# Nanobody substitutions against a head-tail adaptor protein

An arginine on a β-strand stands out at this site on the head-tail adaptor protein, offering a binder both a positive charge and a long stem to rest against. The binder here is a nanobody, numbered sequentially along its chain. All structures and outcomes are computed predictions, untested by experiment.

Target sequence: MWSDVLYLLEEIESLDELNRPHYSYKETKVYANKISVKRSEFYQAQAAGFKPEKSFEIRTIEFDEDKHTKVKYKDVTYKILRSYEVNSEITEIVLTGLNNNHEQQ

Starting nanobody: QVQLQESGGGLVQAGGSLRLSCAASGSLFGKNDMGWYRQAPGKQREFVAISTNVNIFYAGSVKGRFTISRDNAKNTVYLQMNSLEPEDTAVYYCNVFVRRQEYWGQGTQVTVSA

Predicted starting complex, target first:
Amino acid sequence: MWSDVLYLLEEIESLDELNRPHYSYKETKVYANKISVKRSEFYQAQAAGFKPEKSFEIRTIEFDEDKHTKVKYKDVTYKILRSYEVNSEITEIVLTGLNNNHEQQ
Amino acid sequence: QVQLQESGGGLVQAGGSLRLSCAASGSLFGKNDMGWYRQAPGKQREFVAISTNVNIFYAGSVKGRFTISRDNAKNTVYLQMNSLEPEDTAVYYCNVFVRRQEYWGQGTQVTVSA
Repeated sequence: MWSDVLYLLEEIESLDELNRPHYSYKETKVYANKISVKRSEFYQAQAAGFKPEKSFEIRTIEFDEDKHTKVKYKDVTYKILRSYEVNSEITEIVLTGLNNNHEQQ
Repeated sequence: QVQLQESGGGLVQAGGSLRLSCAASGSLFGKNDMGWYRQAPGKQREFVAISTNVNIFYAGSVKGRFTISRDNAKNTVYLQMNSLEPEDTAVYYCNVFVRRQEYWGQGTQVTVSA
């Protein structure tokens, strides 16, 4: 239990000497439980042309739905399709790969 | 129970714009997924756009022309539709996802004339 490592990614804007924006990610290491993608998530994502690849449970206190939009797992970056707060301790996240053309953050 | 009220549909010439709204009320919990699907006569309902609690996604056919947005205080989702084409003619349905339960609006007709 809690044997997987994820990096939650928050996009950070910074400005160079000419006030031009540059973007990078702040990485936050968290421990997680890998879980199966639920059938309802698969059907909804498939109708939208996404292929949900992985789901994880993480600690609710570590996740900010307004900041964390991507996850790095085993050096592969995934988009977070959605999250679901199961309770005050556990949040489930559903991940989709970057190979889809359906995107905007 | 969740109730959805769509508005903003109508008839518009090709190249024109419309803005759809969908207000959700009832037993809402937290930041809910809100989105739009559409169904043309004789076709299956298809995805248009969704604002999940984390990200925004568009169907390829509308990306760059349509913009989804939301007002969380009013539990309302919007779809700004620009550069409309006759192929966008359909009934547009609001979709809200609350605690893994989907809710659908009754639909609003959008008709784009050549």

At the start, nanobody Asp33 forms a salt bridge with that arginine, target Arg82. The nanobody's CDR2 loop lies along the same strand, with Thr52, Asn53 and Asn55 hydrogen-bonding to the target's backbone. Nanobody Lys31 pairs with target Asp66, and nanobody Arg100 with target Glu41 and Glu92. Each trial alters the running best, initially this design.

## Glu102Gln

When Glu102Gln is introduced, predicted binding improves. This CDR3 position has no steady contact with the target before or after, so contacts do not explain the gain, though losing a negative charge may help. Gln102 is carried forward.

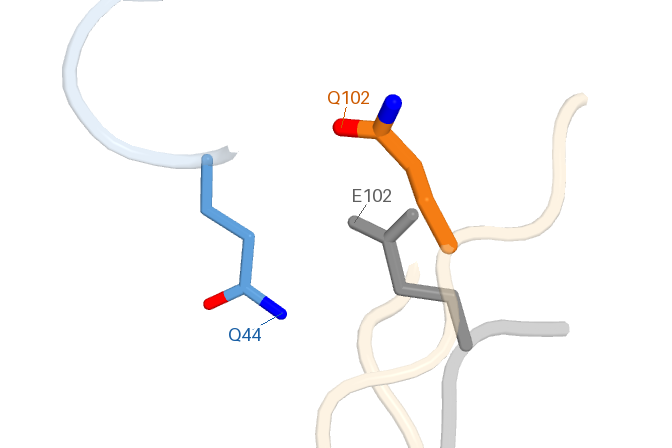
Glu102Gln near target Gln44, with the old side chain gray, the new one orange and target residues blue. The close-ups each come from a single predicted structure, whose polar contacts are dashed; the discussion ignores those that don't recur across predictions.

## Tyr58Gln

Tyr58Gln has essentially no effect on predicted binding. In CDR2, Tyr58 only grazes target His102, Glu103 and Gln105, while the glutamine rests against Glu103. The ring appears dispensable, but the new contact brings no advantage and Tyr58 stays.

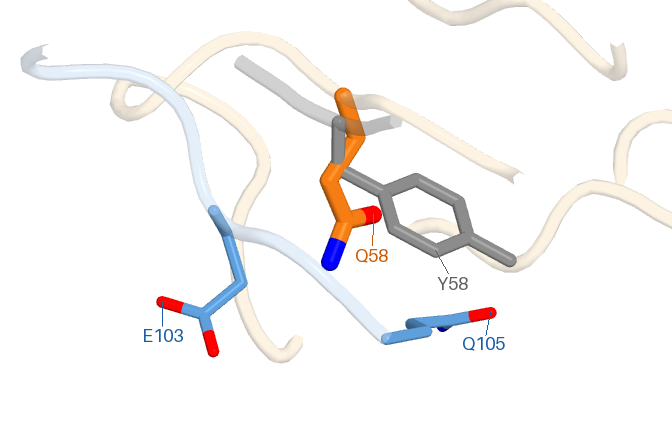
Tyr58Gln with target Glu103 and Gln105.

## Phe57Ile/Arg100Ser

Predicted affinity for Phe57Ile/Arg100Ser is severely compromised, and the variant has no reliable placement on the target. In the running best, CDR2's Phe57 lies against target Phe50, Lys79 and Leu81. CDR3's Arg100 pairs with target Glu92 and touches the like-charged Lys38. Isoleucine lacks the broad ring and serine lacks both reach and charge, so either could be responsible. Neither is kept.

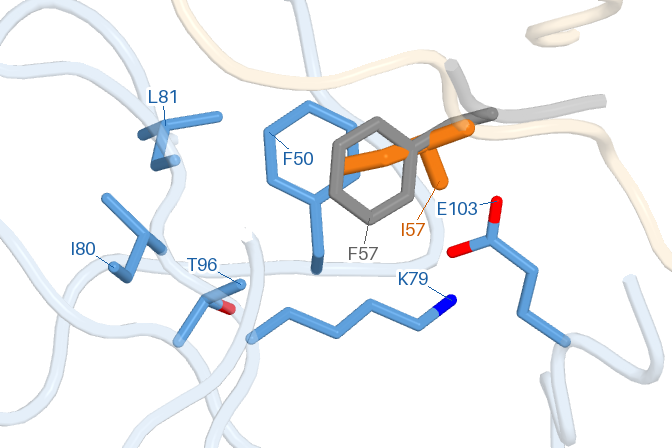
Phe57Ile among target residues including Phe50, Lys79 and Leu81.

## Thr52Ser/Tyr58Pro

With Thr52Ser/Tyr58Pro in place, the modelled target is engaged far worse than by the running best, with no dependable pose. Nanobody Thr52 sits against target Leu81 and hydrogen-bonds to its backbone. Serine keeps the hydroxyl but loses a methyl group, while proline constrains the CDR2 backbone. This trial cannot separate the two, and both are dropped.

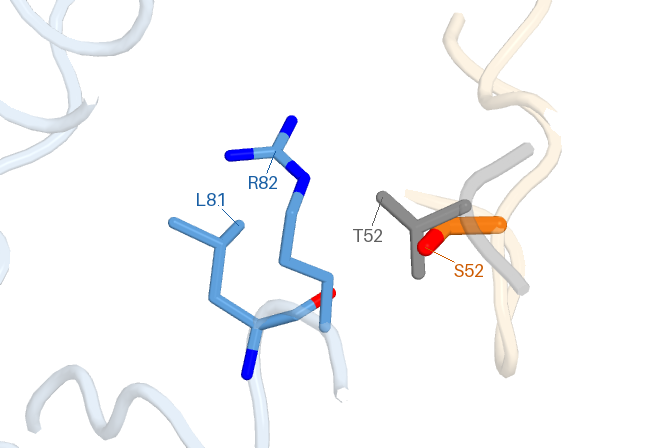
Thr52Ser, laid onto the earlier design's pose, with target Leu81 and Arg82.

## Tyr58Pro

On its own, Tyr58Pro looks like a large step backward in the predictions, again without a credible pose. The tyrosine's contacts are marginal and glutamine can replace it, so the likely problem is proline's rigid backbone and missing amide hydrogen, right beside nanobody Phe57. Proline is enough to account for the previous result, leaving Thr52Ser unresolved. Tyr58 stays.

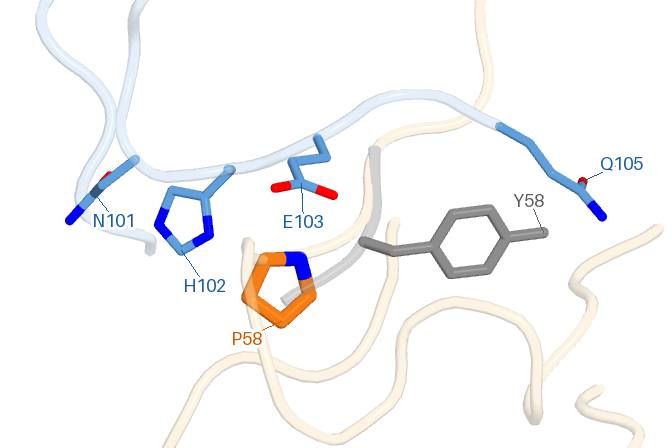
Tyr58Pro, laid onto the earlier design's pose, near target Asn101, His102, Glu103 and Gln105.

## Phe97Leu/Gln101Arg

When Phe97Leu/Gln101Arg enters the running best, computed binding improves. Both positions are in CDR3. Phe97 leans on target Gln44, whereas Leu97 meets Arg82 and Tyr84, and nanobody Val54 gains a contact with target Phe63. Position 101 makes no steady contact as either residue.

The smaller leucine may fit better against the arginine's stem and the tyrosine's ring, but the added positive charge could also contribute. Both substitutions are carried forward.

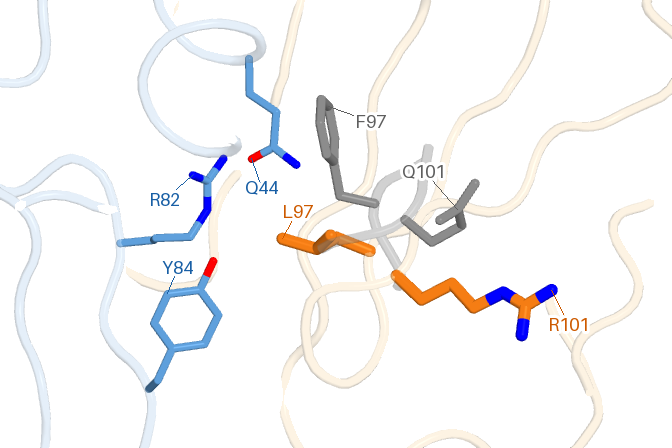
Phe97Leu/Gln101Arg with target Gln44, Arg82 and Tyr84.

## Asn53Asp/Tyr58Phe

The predicted effect of Asn53Asp/Tyr58Phe is strongly unfavorable, and no trustworthy pose emerges. CDR2's Asn53 hydrogen-bonds to target Glu65 and Ser83, including the serine's backbone. Aspartate gives up the amide's hydrogen-bond donor and puts a negative charge beside a glutamate. That makes it the likelier culprit, since Tyr58 now has no steady contact, but the pair does not prove it. Neither is kept.

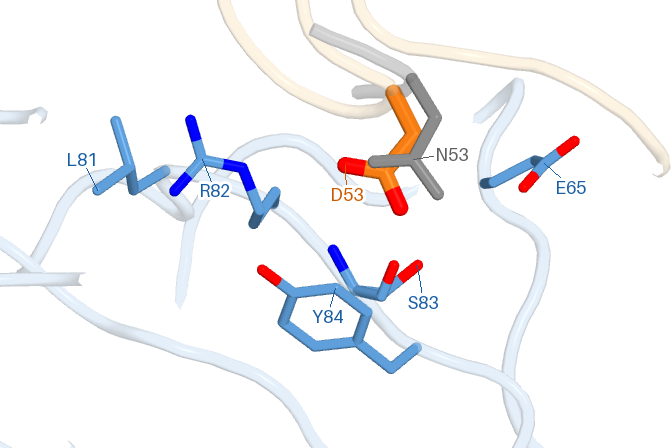
Asn53Asp, laid onto the earlier design's pose, with target residues including Glu65 and Ser83.

## Gln102Asp

Expected affinity is compromised by Gln102Asp. In the current running best, nanobody Gln102 rests on target Gln44, which the shorter aspartate hardly reaches. Nanobody Val54 also loses target Phe63. Glutamine has now outperformed both acidic residues here, suggesting that negative charge is unwelcome, and it stays.

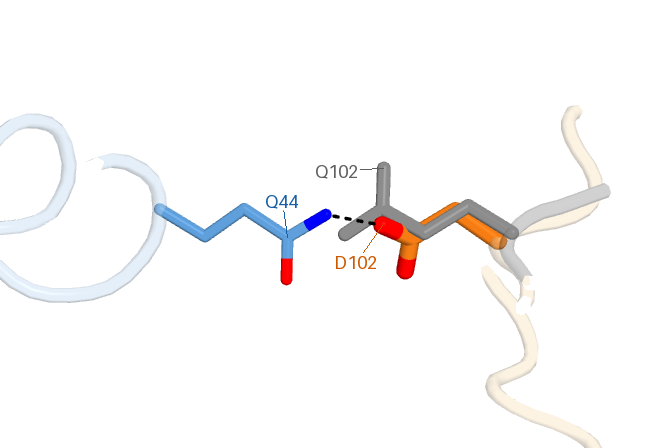
Gln102Asp beside target Gln44.

## Asp33Glu/Phe57Ser

With Asp33Glu/Phe57Ser, predicted engagement is much poorer than with the running best, and the nanobody's position becomes uncertain. Glutamate keeps the charge that CDR1's Asp33 presents to target Arg82, but its extra length may misalign the salt bridge. Serine removes the ring covering target Phe50, Lys79 and Leu81. Either change could be costly, and both are discarded.

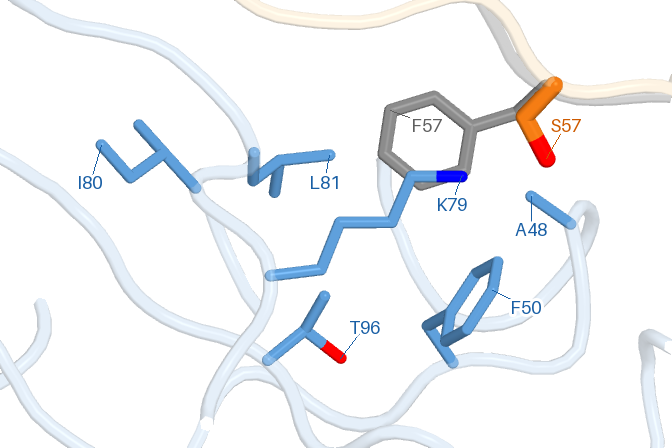
Phe57Ser, laid onto the earlier design's pose, with target residues including Phe50, Lys79 and Leu81.

## Asn53Asp/Asn55Thr

The Asn53Asp/Asn55Thr variant looks like a major setback in the modelling, with no convincing pose. Nanobody Asn55 hydrogen-bonds to the backbone of target Thr69 and Ile80 and lies against Lys79. A short, branched threonine may be unable to make both bonds, while Asp53 would again face target Glu65. The blame cannot be divided, and both asparagines stay.

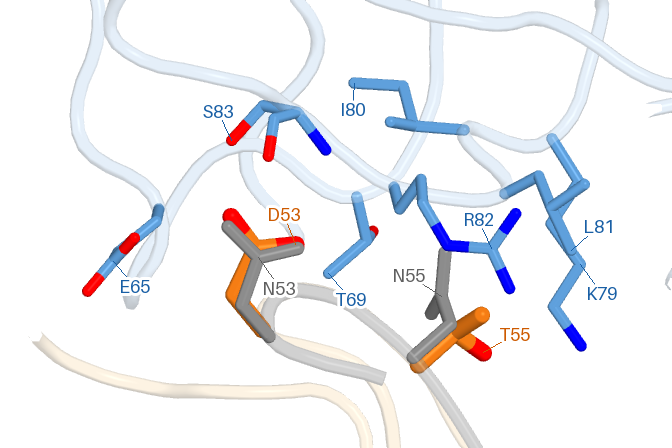
Asn53Asp/Asn55Thr, laid onto the earlier design's pose, with target residues including Glu65, Thr69, Ile80 and Ser83.

## Thr52Met

When Thr52Met is introduced, predicted binding declines steeply and no reliable pose remains. Methionine has no hydroxyl to offer the backbone of target Leu81, and its length probably crowds the spot where CDR2 meets the strand. Thr52 is retained.

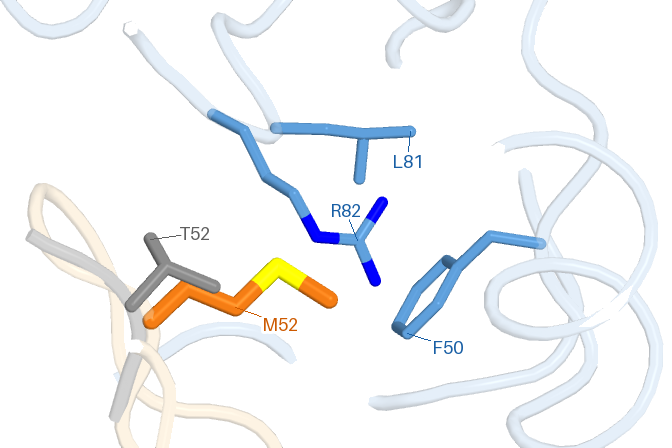
Thr52Met with target Phe50, Leu81 and Arg82.

## Asn53Asp/Phe57Leu

For Asn53Asp/Phe57Leu, the computed effect on binding is highly unfavorable, without a well-defined placement. Leucine stays hydrophobic but offers less flat surface to target Phe50 and Leu81, and aspartate again threatens the bond to target Glu65. Every variant carrying Asp53 fares badly, though always alongside another substitution, so leucine's own effect is unknown. Neither is kept.

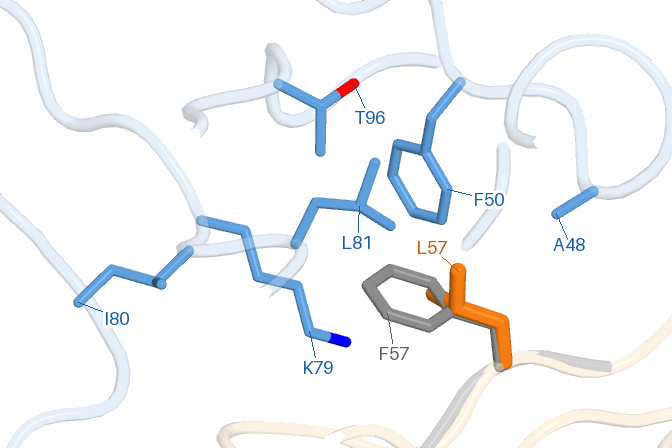
Phe57Leu, laid onto the earlier design's pose, with target residues including Phe50, Lys79 and Leu81.

## Asn55Met

Predicted affinity for Asn55Met is greatly reduced, and the complex has no dependable pose. Methionine cannot reproduce the amide's hydrogen bonds to the backbone of target Thr69 and Ile80. Whatever it might gain against the stem of target Lys79 apparently does not compensate, so Asn55 stays.

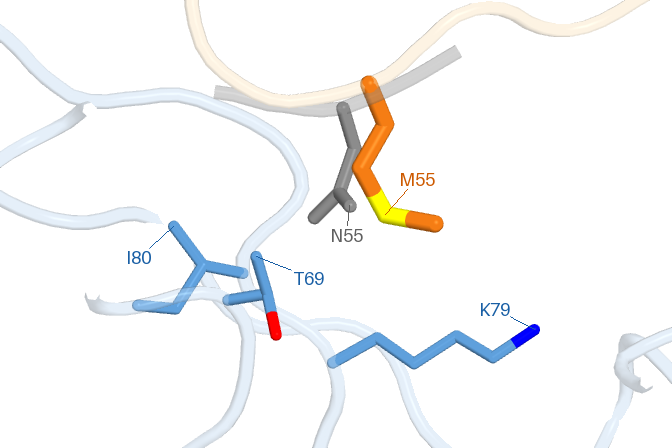
Asn55Met with target Thr69, Lys79 and Ile80.

## Tyr58Ile

With Tyr58Ile in place, the target is predicted to be engaged about as well as by the running best. Where tyrosine has no steady contact, Ile58 touches target Gln105 and forms a backbone-to-backbone hydrogen bond with Glu103. Nanobody Asn55 gains packing against target Thr69, but nanobody Leu97 loses target Tyr84. These changes seem to offset each other, and Tyr58 remains.

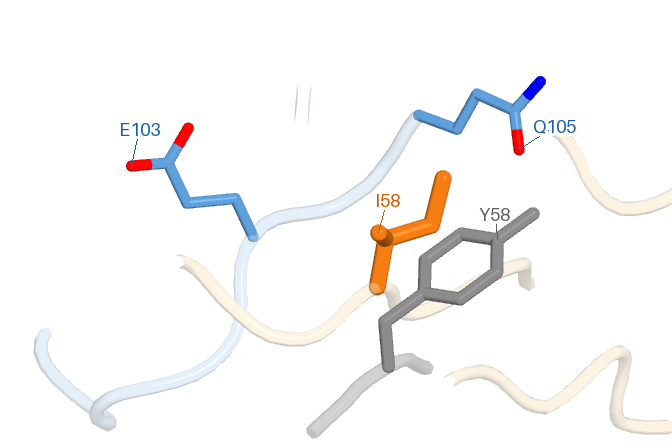
Tyr58Ile with target Glu103 and Gln105.

## Tyr58Asp

Tyr58Asp looks like a large loss in predicted binding. Neither residue touches the target steadily, yet the pose shifts. Nanobody Lys31, Val54 and Leu97 lose their packing against target Glu65, Phe63 and Tyr84, respectively. Local contacts do not explain this. Since glutamine and isoleucine are tolerated, the negative charge or an effect on CDR2's shape may be responsible. The substitution is dropped.

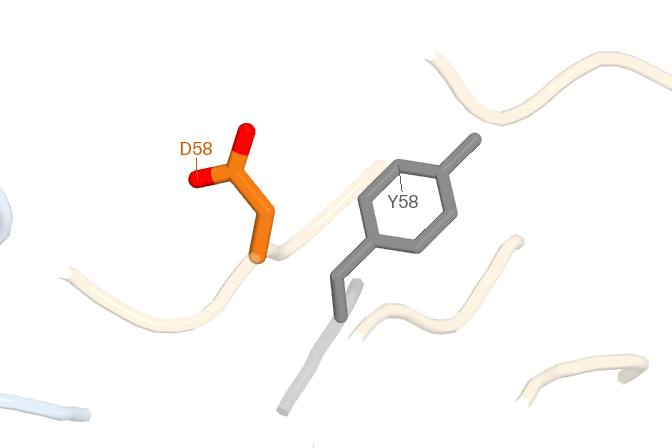
Tyr58Asp, with no target residue close enough to be drawn.

## Phe57His

When Phe57His is introduced, modelled binding falls sharply. Histidine still lies against target Phe50, Lys79 and Leu81, and adds a hydrogen bond to Lys79, while nanobody Arg100 gains a salt bridge with target Glu41. However, nanobody Lys31 and Val54 lose their packing on target Glu65, and Val54 also leaves Phe63. A smaller, more polar ring probably suits this hydrophobic patch poorly, despite the new polar bonds. Phe57 stays.

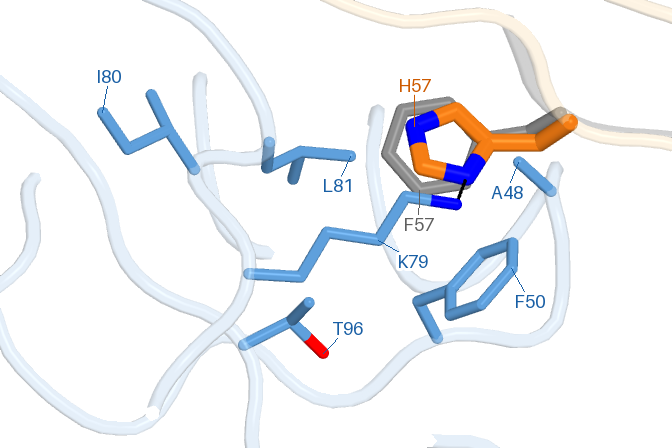
Phe57His among target residues including Phe50, Lys79 and Leu81.

## Asp33Leu/Arg100Leu

The expected effect of Asp33Leu/Arg100Leu is very unfavorable. Nanobody Leu33 still touches target Arg82 but cannot form the salt bridge. Leu100 merely brushes target Ser40, giving up the arginine's bridge to Glu92 and its packing on Lys38 and Tyr84. Nanobody Lys31 switches its salt bridge from target Asp66 to Glu65, and Val54 trades target Phe63 and Glu65 for Thr69.

Losing the two charge pairs plausibly outweighs any relief of repulsion from Lys38, though their separate costs are unknown. Neither leucine is kept.

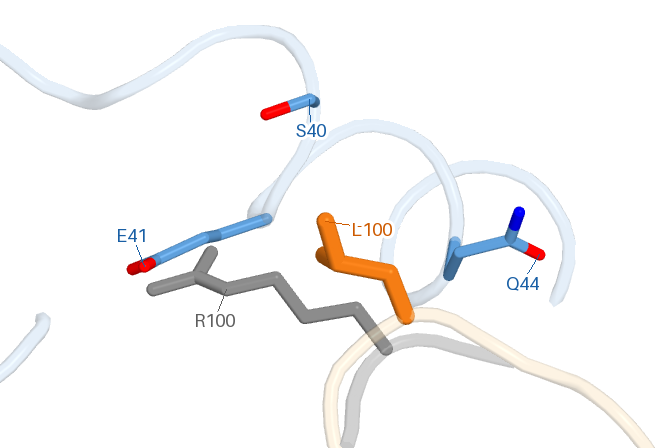
Arg100Leu, with the old binder laid onto the new pose, near target Ser40, Glu41 and Gln44.

## Val54Thr

Computed affinity for Val54Thr is badly compromised. CDR2's Val54 nestles among target Phe63, Glu65, Ile80 and Arg82, while threonine keeps only Ile80. The two side chains have nearly the same shape, so the likely cause is a hydroxyl replacing a methyl group in a largely nonpolar recess. Val54 stays.

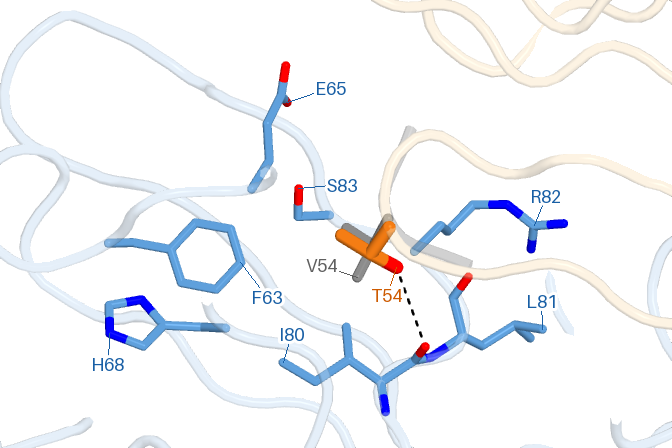
Val54Thr among target residues including Phe63, Glu65, Ile80 and Arg82.

## The final design

The overall best carries Phe97Leu/Gln101Arg/Glu102Gln, all in CDR3. It is predicted to bind far better than the starting design, with moderate confidence in the modelled interface.

Final nanobody: QVQLQESGGGLVQAGGSLRLSCAASGSLFGKNDMGWYRQAPGKQREFVAISTNVNIFYAGSVKGRFTISRDNAKNTVYLQMNSLEPEDTAVYYCNVLVRRRQYWGQGTQVTVSA

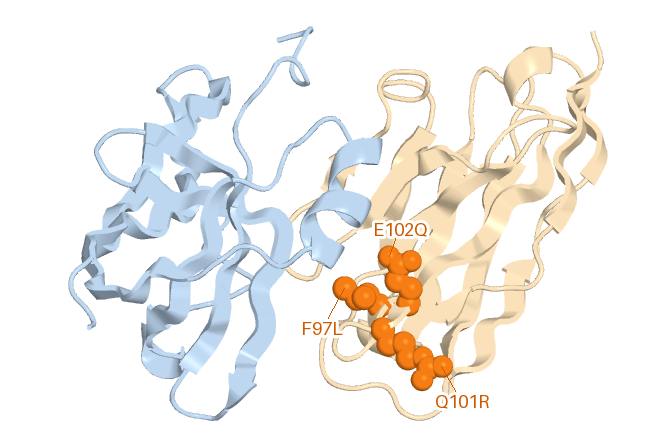
The final complex, with the target pale blue, the binder pale orange and side chains that differ from the start as orange spheres.

## What this target wants from a binder

The predictions favor a CDR2 closely matched to the target strand from Lys79 to Ser83. Nanobody Thr52 and Asn55 supply compact polar groups for the target's backbone, and methionine suits neither position. Val54 provides a small nonpolar side chain near target Phe63 and Ile80, and Phe57 a hydrophobic ring for target Phe50 and Leu81. Added polarity at either is disfavored. A neutral amide at nanobody position 53 appears to suit target Glu65 and Ser83, although it is never changed alone.

Around this core, the favored design pairs nanobody Asp33, Arg100 and Lys31 with target Arg82, Glu92 and Asp66, respectively, though no trial isolates these salt bridges. In CDR3, the predictions prefer Leu97 and Arg101 as a pair, and glutamine over an acidic residue at 102. Nanobody position 58 accepts tyrosine, glutamine or isoleucine, but proline and aspartate are best avoided even though the position makes little contact.